Mutating a nanobody against an Mrr-like domain

The target was a bacterial restriction system protein containing an Mrr-like N-terminal domain.

Target sequence: MTDSPDWTWQDGWILMSLFLAHGESGAALHEIIAMADATNHAIPTPKELNSAFTKFTQRDLVEVIDERYVLAAEHLPGIKKAHDGRGGLFKSSDKGCKWLSKANLTLSNDRVIELSDTEVTAAYWQYRKESEQRKPR

Starting nanobody, numbered sequentially along the chain: QVQLQESGGGLVQAGGSLRLSCAASGYAGVRGPMGWYRQAPGKEREFVAAITPDGYTNYADSVKGRFTISRDNAKNTVYLQMNSLKPEDTAVYYCAASRKYGTGDLYWGQGTQVTVSS

Folding the sequences together gives this model.
Amino acid sequence: MTDSPDWTWQDGWILMSLFLAHGESGAALHEIIAMADATNHAIPTPKELNSAFTKFTQRDLVEVIDERYVLAAEHLPGIKKAHDGRGGLFKSSDKGCKWLSKANLTLSNDRVIELSDTEVTAAYWQYRKESEQRKPR
Amino acid sequence: QVQLQESGGGLVQAGGSLRLSCAASGYAGVRGPMGWYRQAPGKEREFVAAITPDGYTNYADSVKGRFTISRDNAKNTVYLQMNSLKPEDTAVYYCAASRKYGTGDLYWGQGTQVTVSS
Repeated sequence: MTDSPDWTWQDGWILMSLFLAHGESGAALHEIIAMADATNHAIPTPKELNSAFTKFTQRDLVEVIDERYVLAAEHLPGIKKAHDGRGGLFKSSDKGCKWLSKANLTLSNDRVIELSDTEVTAAYWQYRKESEQRKPR
Repeated sequence: QVQLQESGGGLVQAGGSLRLSCAASGYAGVRGPMGWYRQAPGKEREFVAAITPDGYTNYADSVKGRFTISRDNAKNTVYLQMNSLKPEDTAVYYCAASRKYGTGDLYWGQGTQVTVSS
């Protein structure tokens, strides 16, 4: 059975949003949403988030630890190299999608990420609350 | 729809400074990355710097440490402070803004000439 899912532009967008938000202990959902909005003028839907995170988790690219999304350490250098490629922030999502297409990630489990509409909405409002507290940036 | 107007270009001696401005008007305003590309004669347009509405910045390696991008969200305006200018910085500088998902559909300004004399 082939291990190559259909990687979408939205998967690249969410990957790079996670990467850009990623601290020492990964990123919380609201931090990922903030970066997604900042780079592409949009909020990912629950469907888009669940599709991407399920594919990432099933291939050991992402692990969820204490409600934080953690990128696998062995992939961070490759993702950083993709990010540092031509086009800067304007091409972030395209570079993420291209990296996924070439990474040859192997399906290794059947875990599913199922964020509800309520969870995504709460994360959005947490992002908005934090953004207001950071003015006048 | 969105219109971008650059200003602040000109002629400057090597080692000097210039500050470019780009004011955006129209729908979508400053709701995504804004930034700068440049194009020297006979070369392809190249990325210079970008900034998100929340202030995350990204620079081409050739300008890191010399150029600073900043943004005034209330005025829908982005600025490029260019210090320690070199003759190889000579180019037309184009403002760019994200209009939707991906990089295929950018809004572009008309460009402003920056000329750095040796």

All structures and binding outcomes were computed, not measured, with designs compared by a model's score for their interface.

The first variant carried M34F/D54E. In the starting nanobody, M34 only grazed target F90, and D54 only grazed target A38. Predicted binding was essentially unchanged, so the starting design was kept. F34 stayed marginal and E54 brushed target Y127, R128 and S131, probably too lightly to matter.

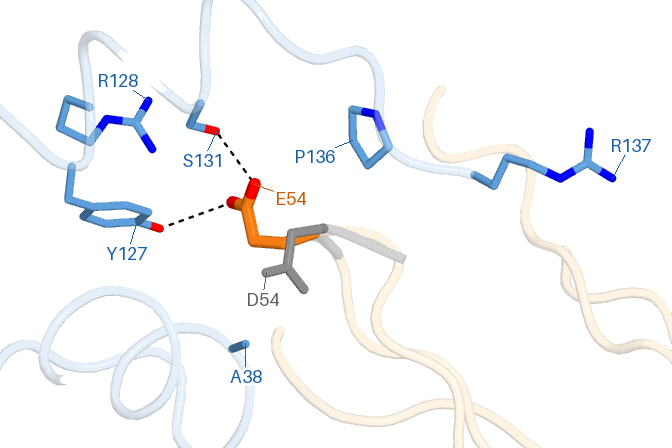
D54E is shown with the old side chain in gray, the new one in orange, and target residues including A38, Y127, R128 and S131 in blue. Dashes in these pictures mark polar contacts in a single prediction; the text follows the consensus of the predictions, so the two can differ.

In G32N/T52A/G55H/Y56D, the main contacts at stake were those of T52 with target A38 and Y56 with target L20 and L89. The variant was inferior by the score. It yielded no reliable pose, but placing a carboxylate against two leucines may have been costly.

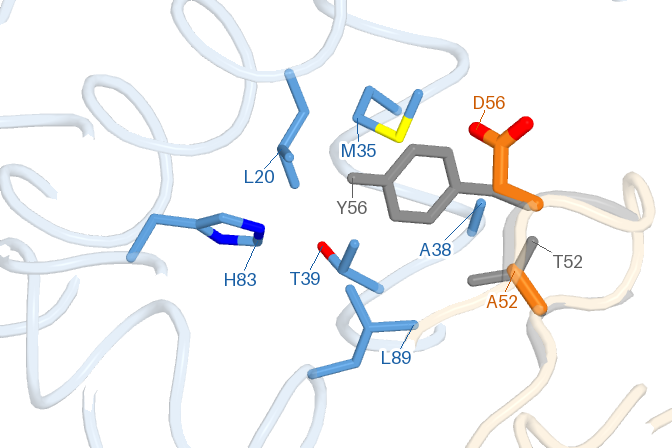
Y56D and T52A are overlaid on the earlier pose beside target L20, A38 and L89.

A50I/G55S/Y56E/L106A again replaced Y56, along with A50, which lay against target L89 and F90, and L106, which also met F90. These mutations were predicted to weaken binding. The binding mode was uncertain; added charge and a reshaped pocket for target F90 were both plausible causes.

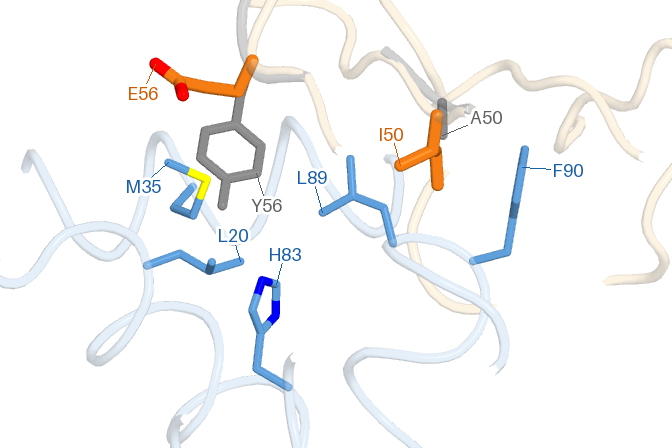
A50I and Y56E are placed on the earlier pose near target L20, L89 and F90.

Next came R31Y/P33F/Y101R/T103D. R31 had hydrogen-bonded to target H41, P33 had rested on target T39 and F90, and Y101 on target N40 and A42. By the score, the variant was inferior to the start. With three contacting residues changed and no dependable structure, no single mutation could be blamed.

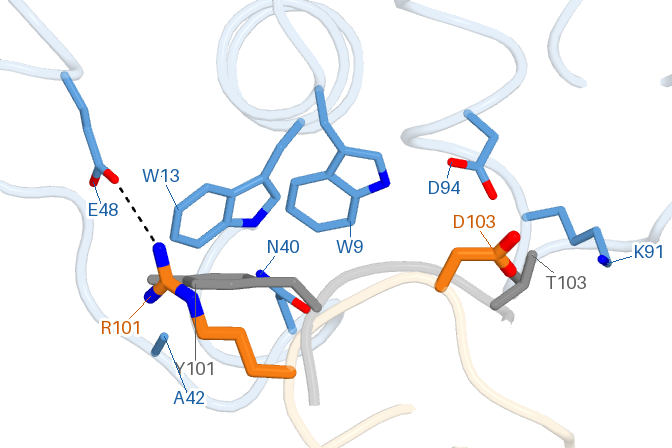
Y101R and T103D appear with target N40, A42, K91 and D94.

M34W/T52H/P53W/G102L enlarged four residues, of which only T52 had made firm contact, with target A38. Predicted binding weakened. The nanobody could not be placed with confidence, perhaps because the added bulk did not fit.

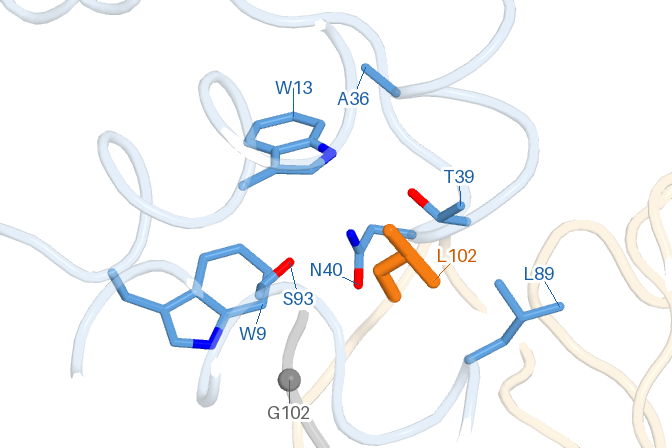
G102L is superimposed on the earlier pose near target W9, W13 and N40.

T52I/D54S/N58P/L106F altered the contacts with target A38 and F90 and replaced N58, which had hydrogen-bonded to the backbone of target L89. The result was inferior by the score. No clear pose emerged, although proline's inability to donate a hydrogen bond offered one explanation.

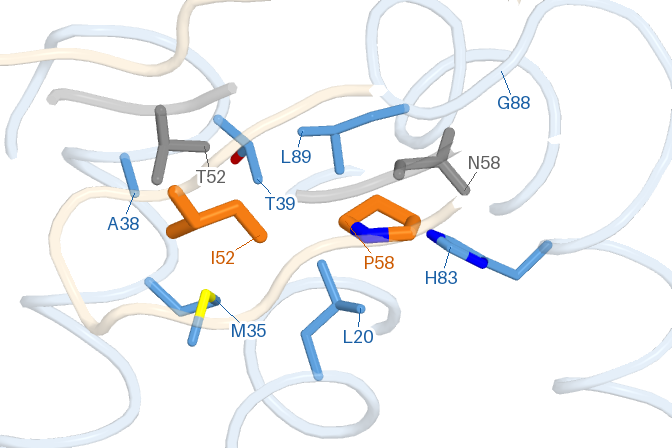
T52I and N58P are drawn with target A38, G88 and L89.

N58Y/L106F put aromatic rings where the nanobody had touched target L89 and F90, respectively. The pair was predicted to weaken binding, leaving the start as the best design so far. New contacts could not be assigned, but either ring might have crowded this patch.

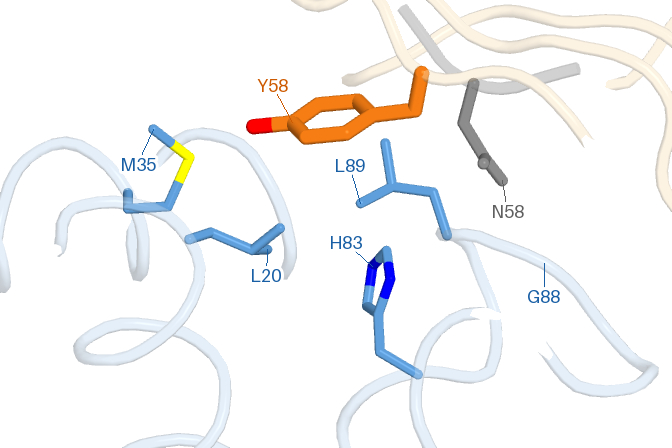
N58Y is shown beside target H83, G88 and L89.

In P33L/G104D, the proline had lain against target T39 and F90, while the glycine had no consistent partner. This variant was superior by the score and was carried forward. L33 kept both contacts, reached target L89 and formed a main-chain hydrogen bond with target A38. Elsewhere, binder Y27 met target H41, and binder R31 formed a salt bridge with target D37, though close to the like charge of target R128. Leucine's reach and free backbone NH may have helped, but its effect was not separated from that of D104, which sat near another carboxylate, target D94.

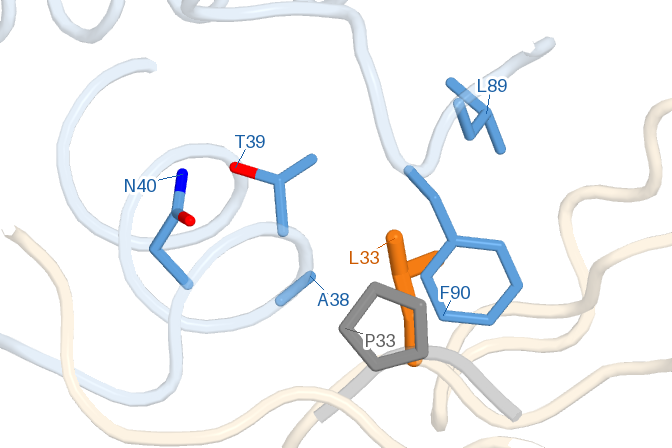
P33L is shown among target A38, T39, L89 and F90.

L33P/D54G/K100R/G102K reversed that leucine mutation and removed D54, now in a salt bridge with target R134; K100 and G102 had only skimmed the target. Binding was predicted to weaken greatly. Without a trustworthy pose, the lost contacts could not be distinguished from the effect of a lysine near target W9.

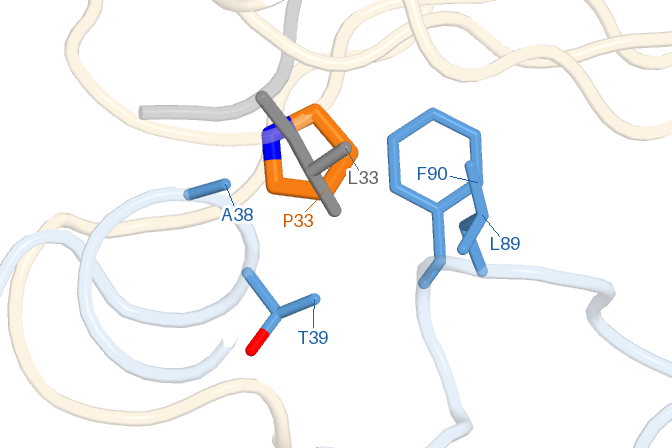
L33P appears beside target A38, T39, L89 and F90.

Y56L/S98K replaced the tyrosine on target L20 and L89 and a serine that had hardly reached target T39, H41 and F90. Predicted to strengthen binding, it became the best design so far. L56 settled against target M35, and K98 hydrogen-bonded to target N40 and the F90 backbone. Binder D104 gained hydrogen bonds to target W9 and K91, while the binder's Y27 contact and R31 salt bridge disappeared. The long lysine may have anchored CDR3 while leucine kept position 56 hydrophobic.

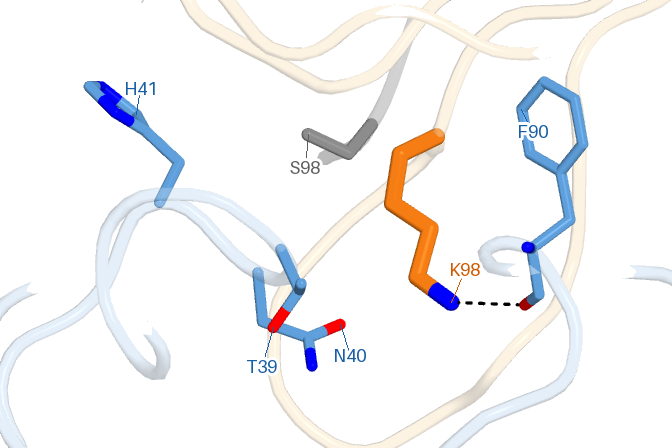
S98K is drawn with target T39, N40, H41 and F90.

R31S/A50V/N58D/G102L changed residues that had touched target H41, F90, L89 and, faintly, W9, respectively. It was about level by the score and was not adopted. S31 hydrogen-bonded to target H41, D58 kept the bond to target L89, V50 added contact with that leucine, and L102 met target W9 and Q10. The loss of one hydrogen bond each from binder K98 and Y101 may have offset these gains.

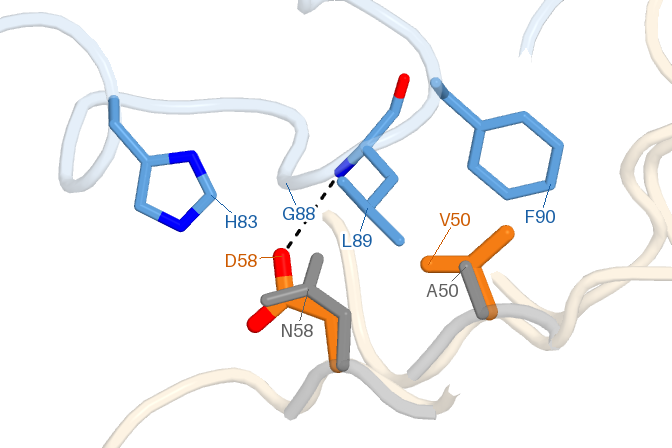
N58D and A50V appear with target G88, L89 and F90.

In L33I/G35L/G102A/D104L, both glycines had been peripheral, whereas L33 had covered target L89 and F90, and D104 had hydrogen-bonded to target W9, K91 and the backbone of S93 and D94. The variant was far inferior by the score. Its pose was unresolved, but leucine could not have supplied aspartate's side-chain hydrogen bonds, a likely part of the loss.

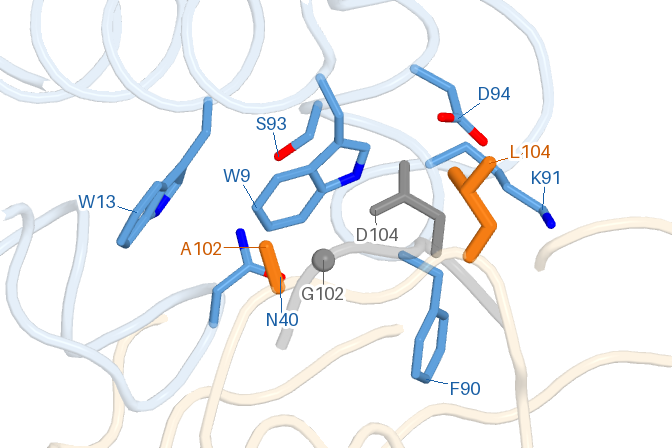
D104L and G102A are laid onto the earlier pose by target W9, K91, S93 and D94.

T52F/Y101M replaced the threonine on target A38 and a tyrosine that now lay against target W9, W13 and A42 and hydrogen-bonded to Q10 and E48. Predicted binding weakened sharply. No convincing complex was obtained; crowding at position 52 or loss of the ring and hydroxyl at 101 could each have contributed.

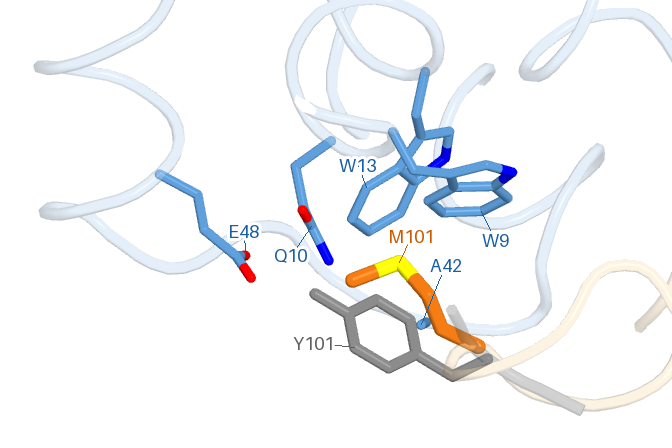
Y101M is shown with target W9, Q10, W13, A42 and E48.

L33P/N58S changed the leucine on target L89 and F90 and the asparagine bonded to the L89 backbone. The score hardly moved, and the best design so far stood. P33 contacted target T39 and F90, and S58 preserved the hydrogen bond. Proline was thus tolerated here, suggesting that it did not alone explain the loss with L33P/D54G/K100R/G102K.

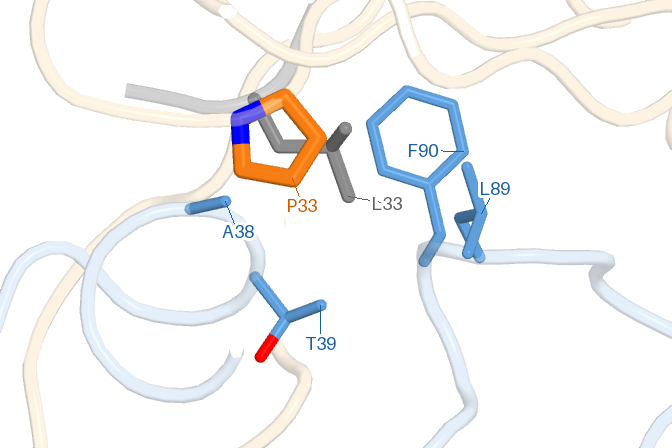
L33P is drawn against target A38, T39, L89 and F90.

G35A/P53E/D54P/A97M involved only glancing contacts: G35 and A97 with target F90, P53 with target A38, and D54 with target Y127 and R134. By the score it was markedly inferior. There was no reliable pose, and the old contacts did not explain the drop, though loop shape may have been disturbed.

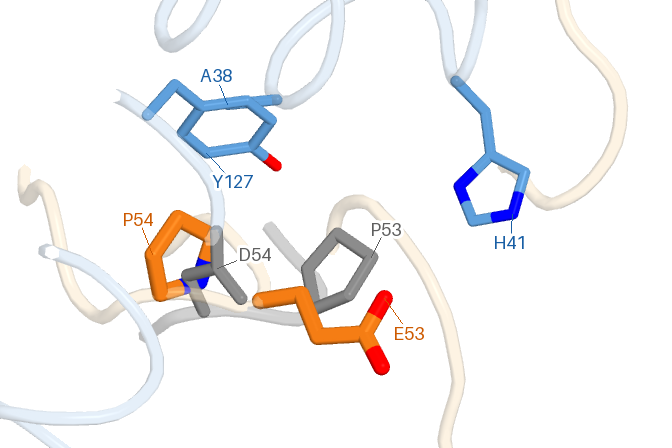
D54P and P53E appear near target A38, H41 and Y127.

M34K/K100R/Y101G/G102Y removed the tyrosine from the target surface around W9 and E48 and replaced three residues with little or no contact. It was predicted to strengthen binding, and all four mutations were retained. Y102 now lay against target W9, Q10 and E48, hydrogen-bonding to E48. The G101 backbone bonded to target N40 and R100 to the backbone of target H41, while K34 stayed marginal. Moving the tyrosine by one position apparently preserved its role and let its neighbors engage, although binder K98 and D104 lost some hydrogen bonds.

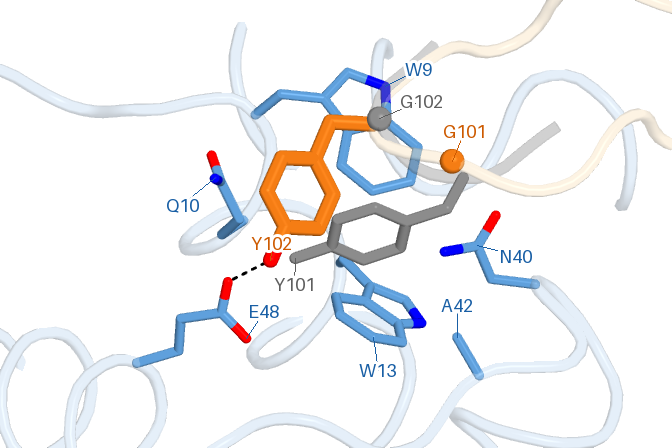
Y101G and G102Y are shown with target W9, Q10, N40 and E48.

In G32A/D54L/N58S/T103S, only N58 had made substantial contacts, with target G88 and L89. Superior by the score, this variant became the best design so far. S58 kept the hydrogen bond to target L89, L54 brushed target A34, M35 and S131, and binder L56 shifted from target M35 to L20 and L89. The contacts did not clearly explain the gain, since the same shift had accompanied L33P/N58S without benefit.

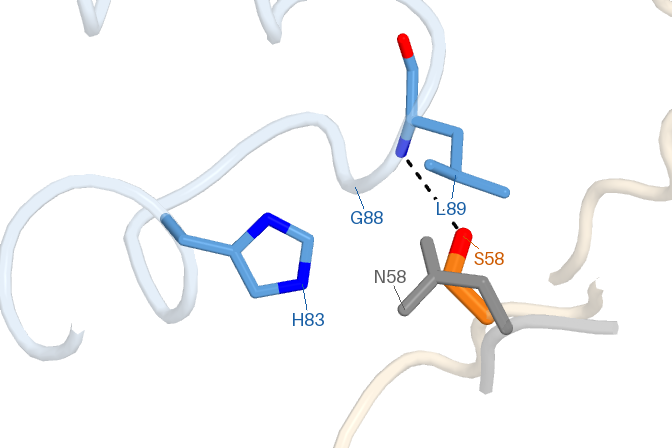
N58S appears beside target H83, G88 and L89.

L33V/K98Q shortened the leucine on target T39, L89 and F90 and replaced the lysine bonded to target N40. A large weakening of binding was predicted. V33 gained a main-chain bond to target A38 but no longer reached L89, and Q98 lay on target T39 and F90 without bonding to N40. Binder R100 and Y102 also lost their hydrogen bonds, suggesting that lysine had helped position CDR3, although neither mutation was tested alone.

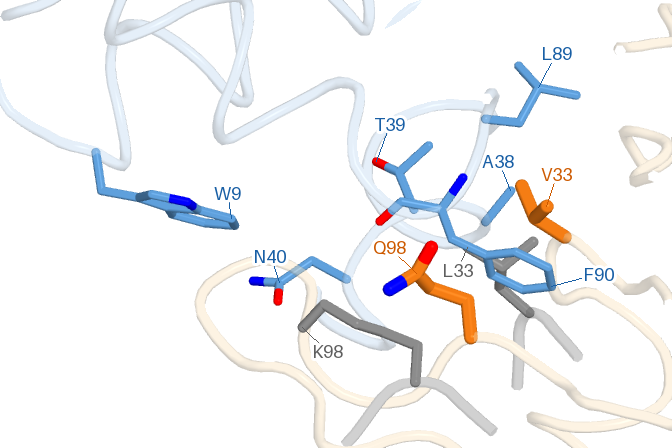
L33V and K98Q are drawn with target A38, T39, N40, L89 and F90.

The best design overall, far superior to the start by the score and with a confidently predicted interface, carried G32A/P33L/M34K/D54L/Y56L/N58S/S98K/K100R/Y101G/G102Y/T103S/G104D.

Final sequence: QVQLQESGGGLVQAGGSLRLSCAASGYAGVRALKGWYRQAPGKEREFVAAITPLGLTSYADSVKGRFTISRDNAKNTVYLQMNSLKPEDTAVYYCAAKRRGYSDDLYWGQGTQVTVSS

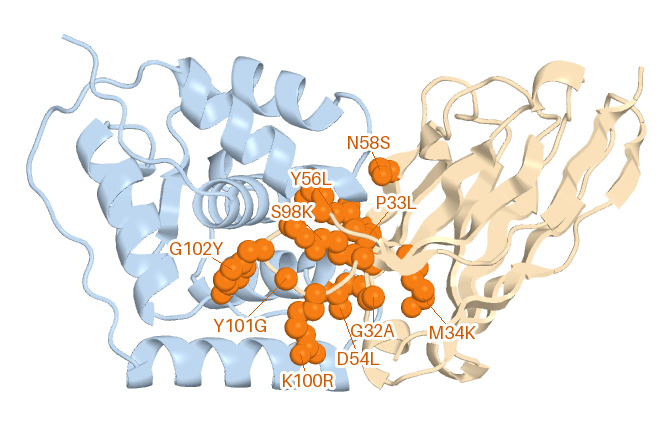
The whole final complex is shown with the target in pale blue, the nanobody in pale orange and the side chains that differ from the start as orange spheres.

Against this target, the predictions favored a hydrophobic enclosure for target F90, built from binder L33, Y37, F47, A50, A96 and L106. Beside it, they favored a nonpolar residue at binder position 56 for target L20 and L89, and a small polar residue at 58 to bond with the L89 backbone. In CDR3, the preferred arrangement had K98 and the G101 backbone bonding to target N40, R100 to the backbone of target H41, and D104 to target W9, with a tyrosine spanning target W9, Q10 and E48.

The predictions disfavored variants with an acidic residue at binder position 56, proline or tyrosine at 58, any tested replacement of G35, T52, P53 or L106, or loss of K98, D104 or the interface tyrosine of CDR3. Each of these changes came with other mutations, so they are cautions rather than isolated effects.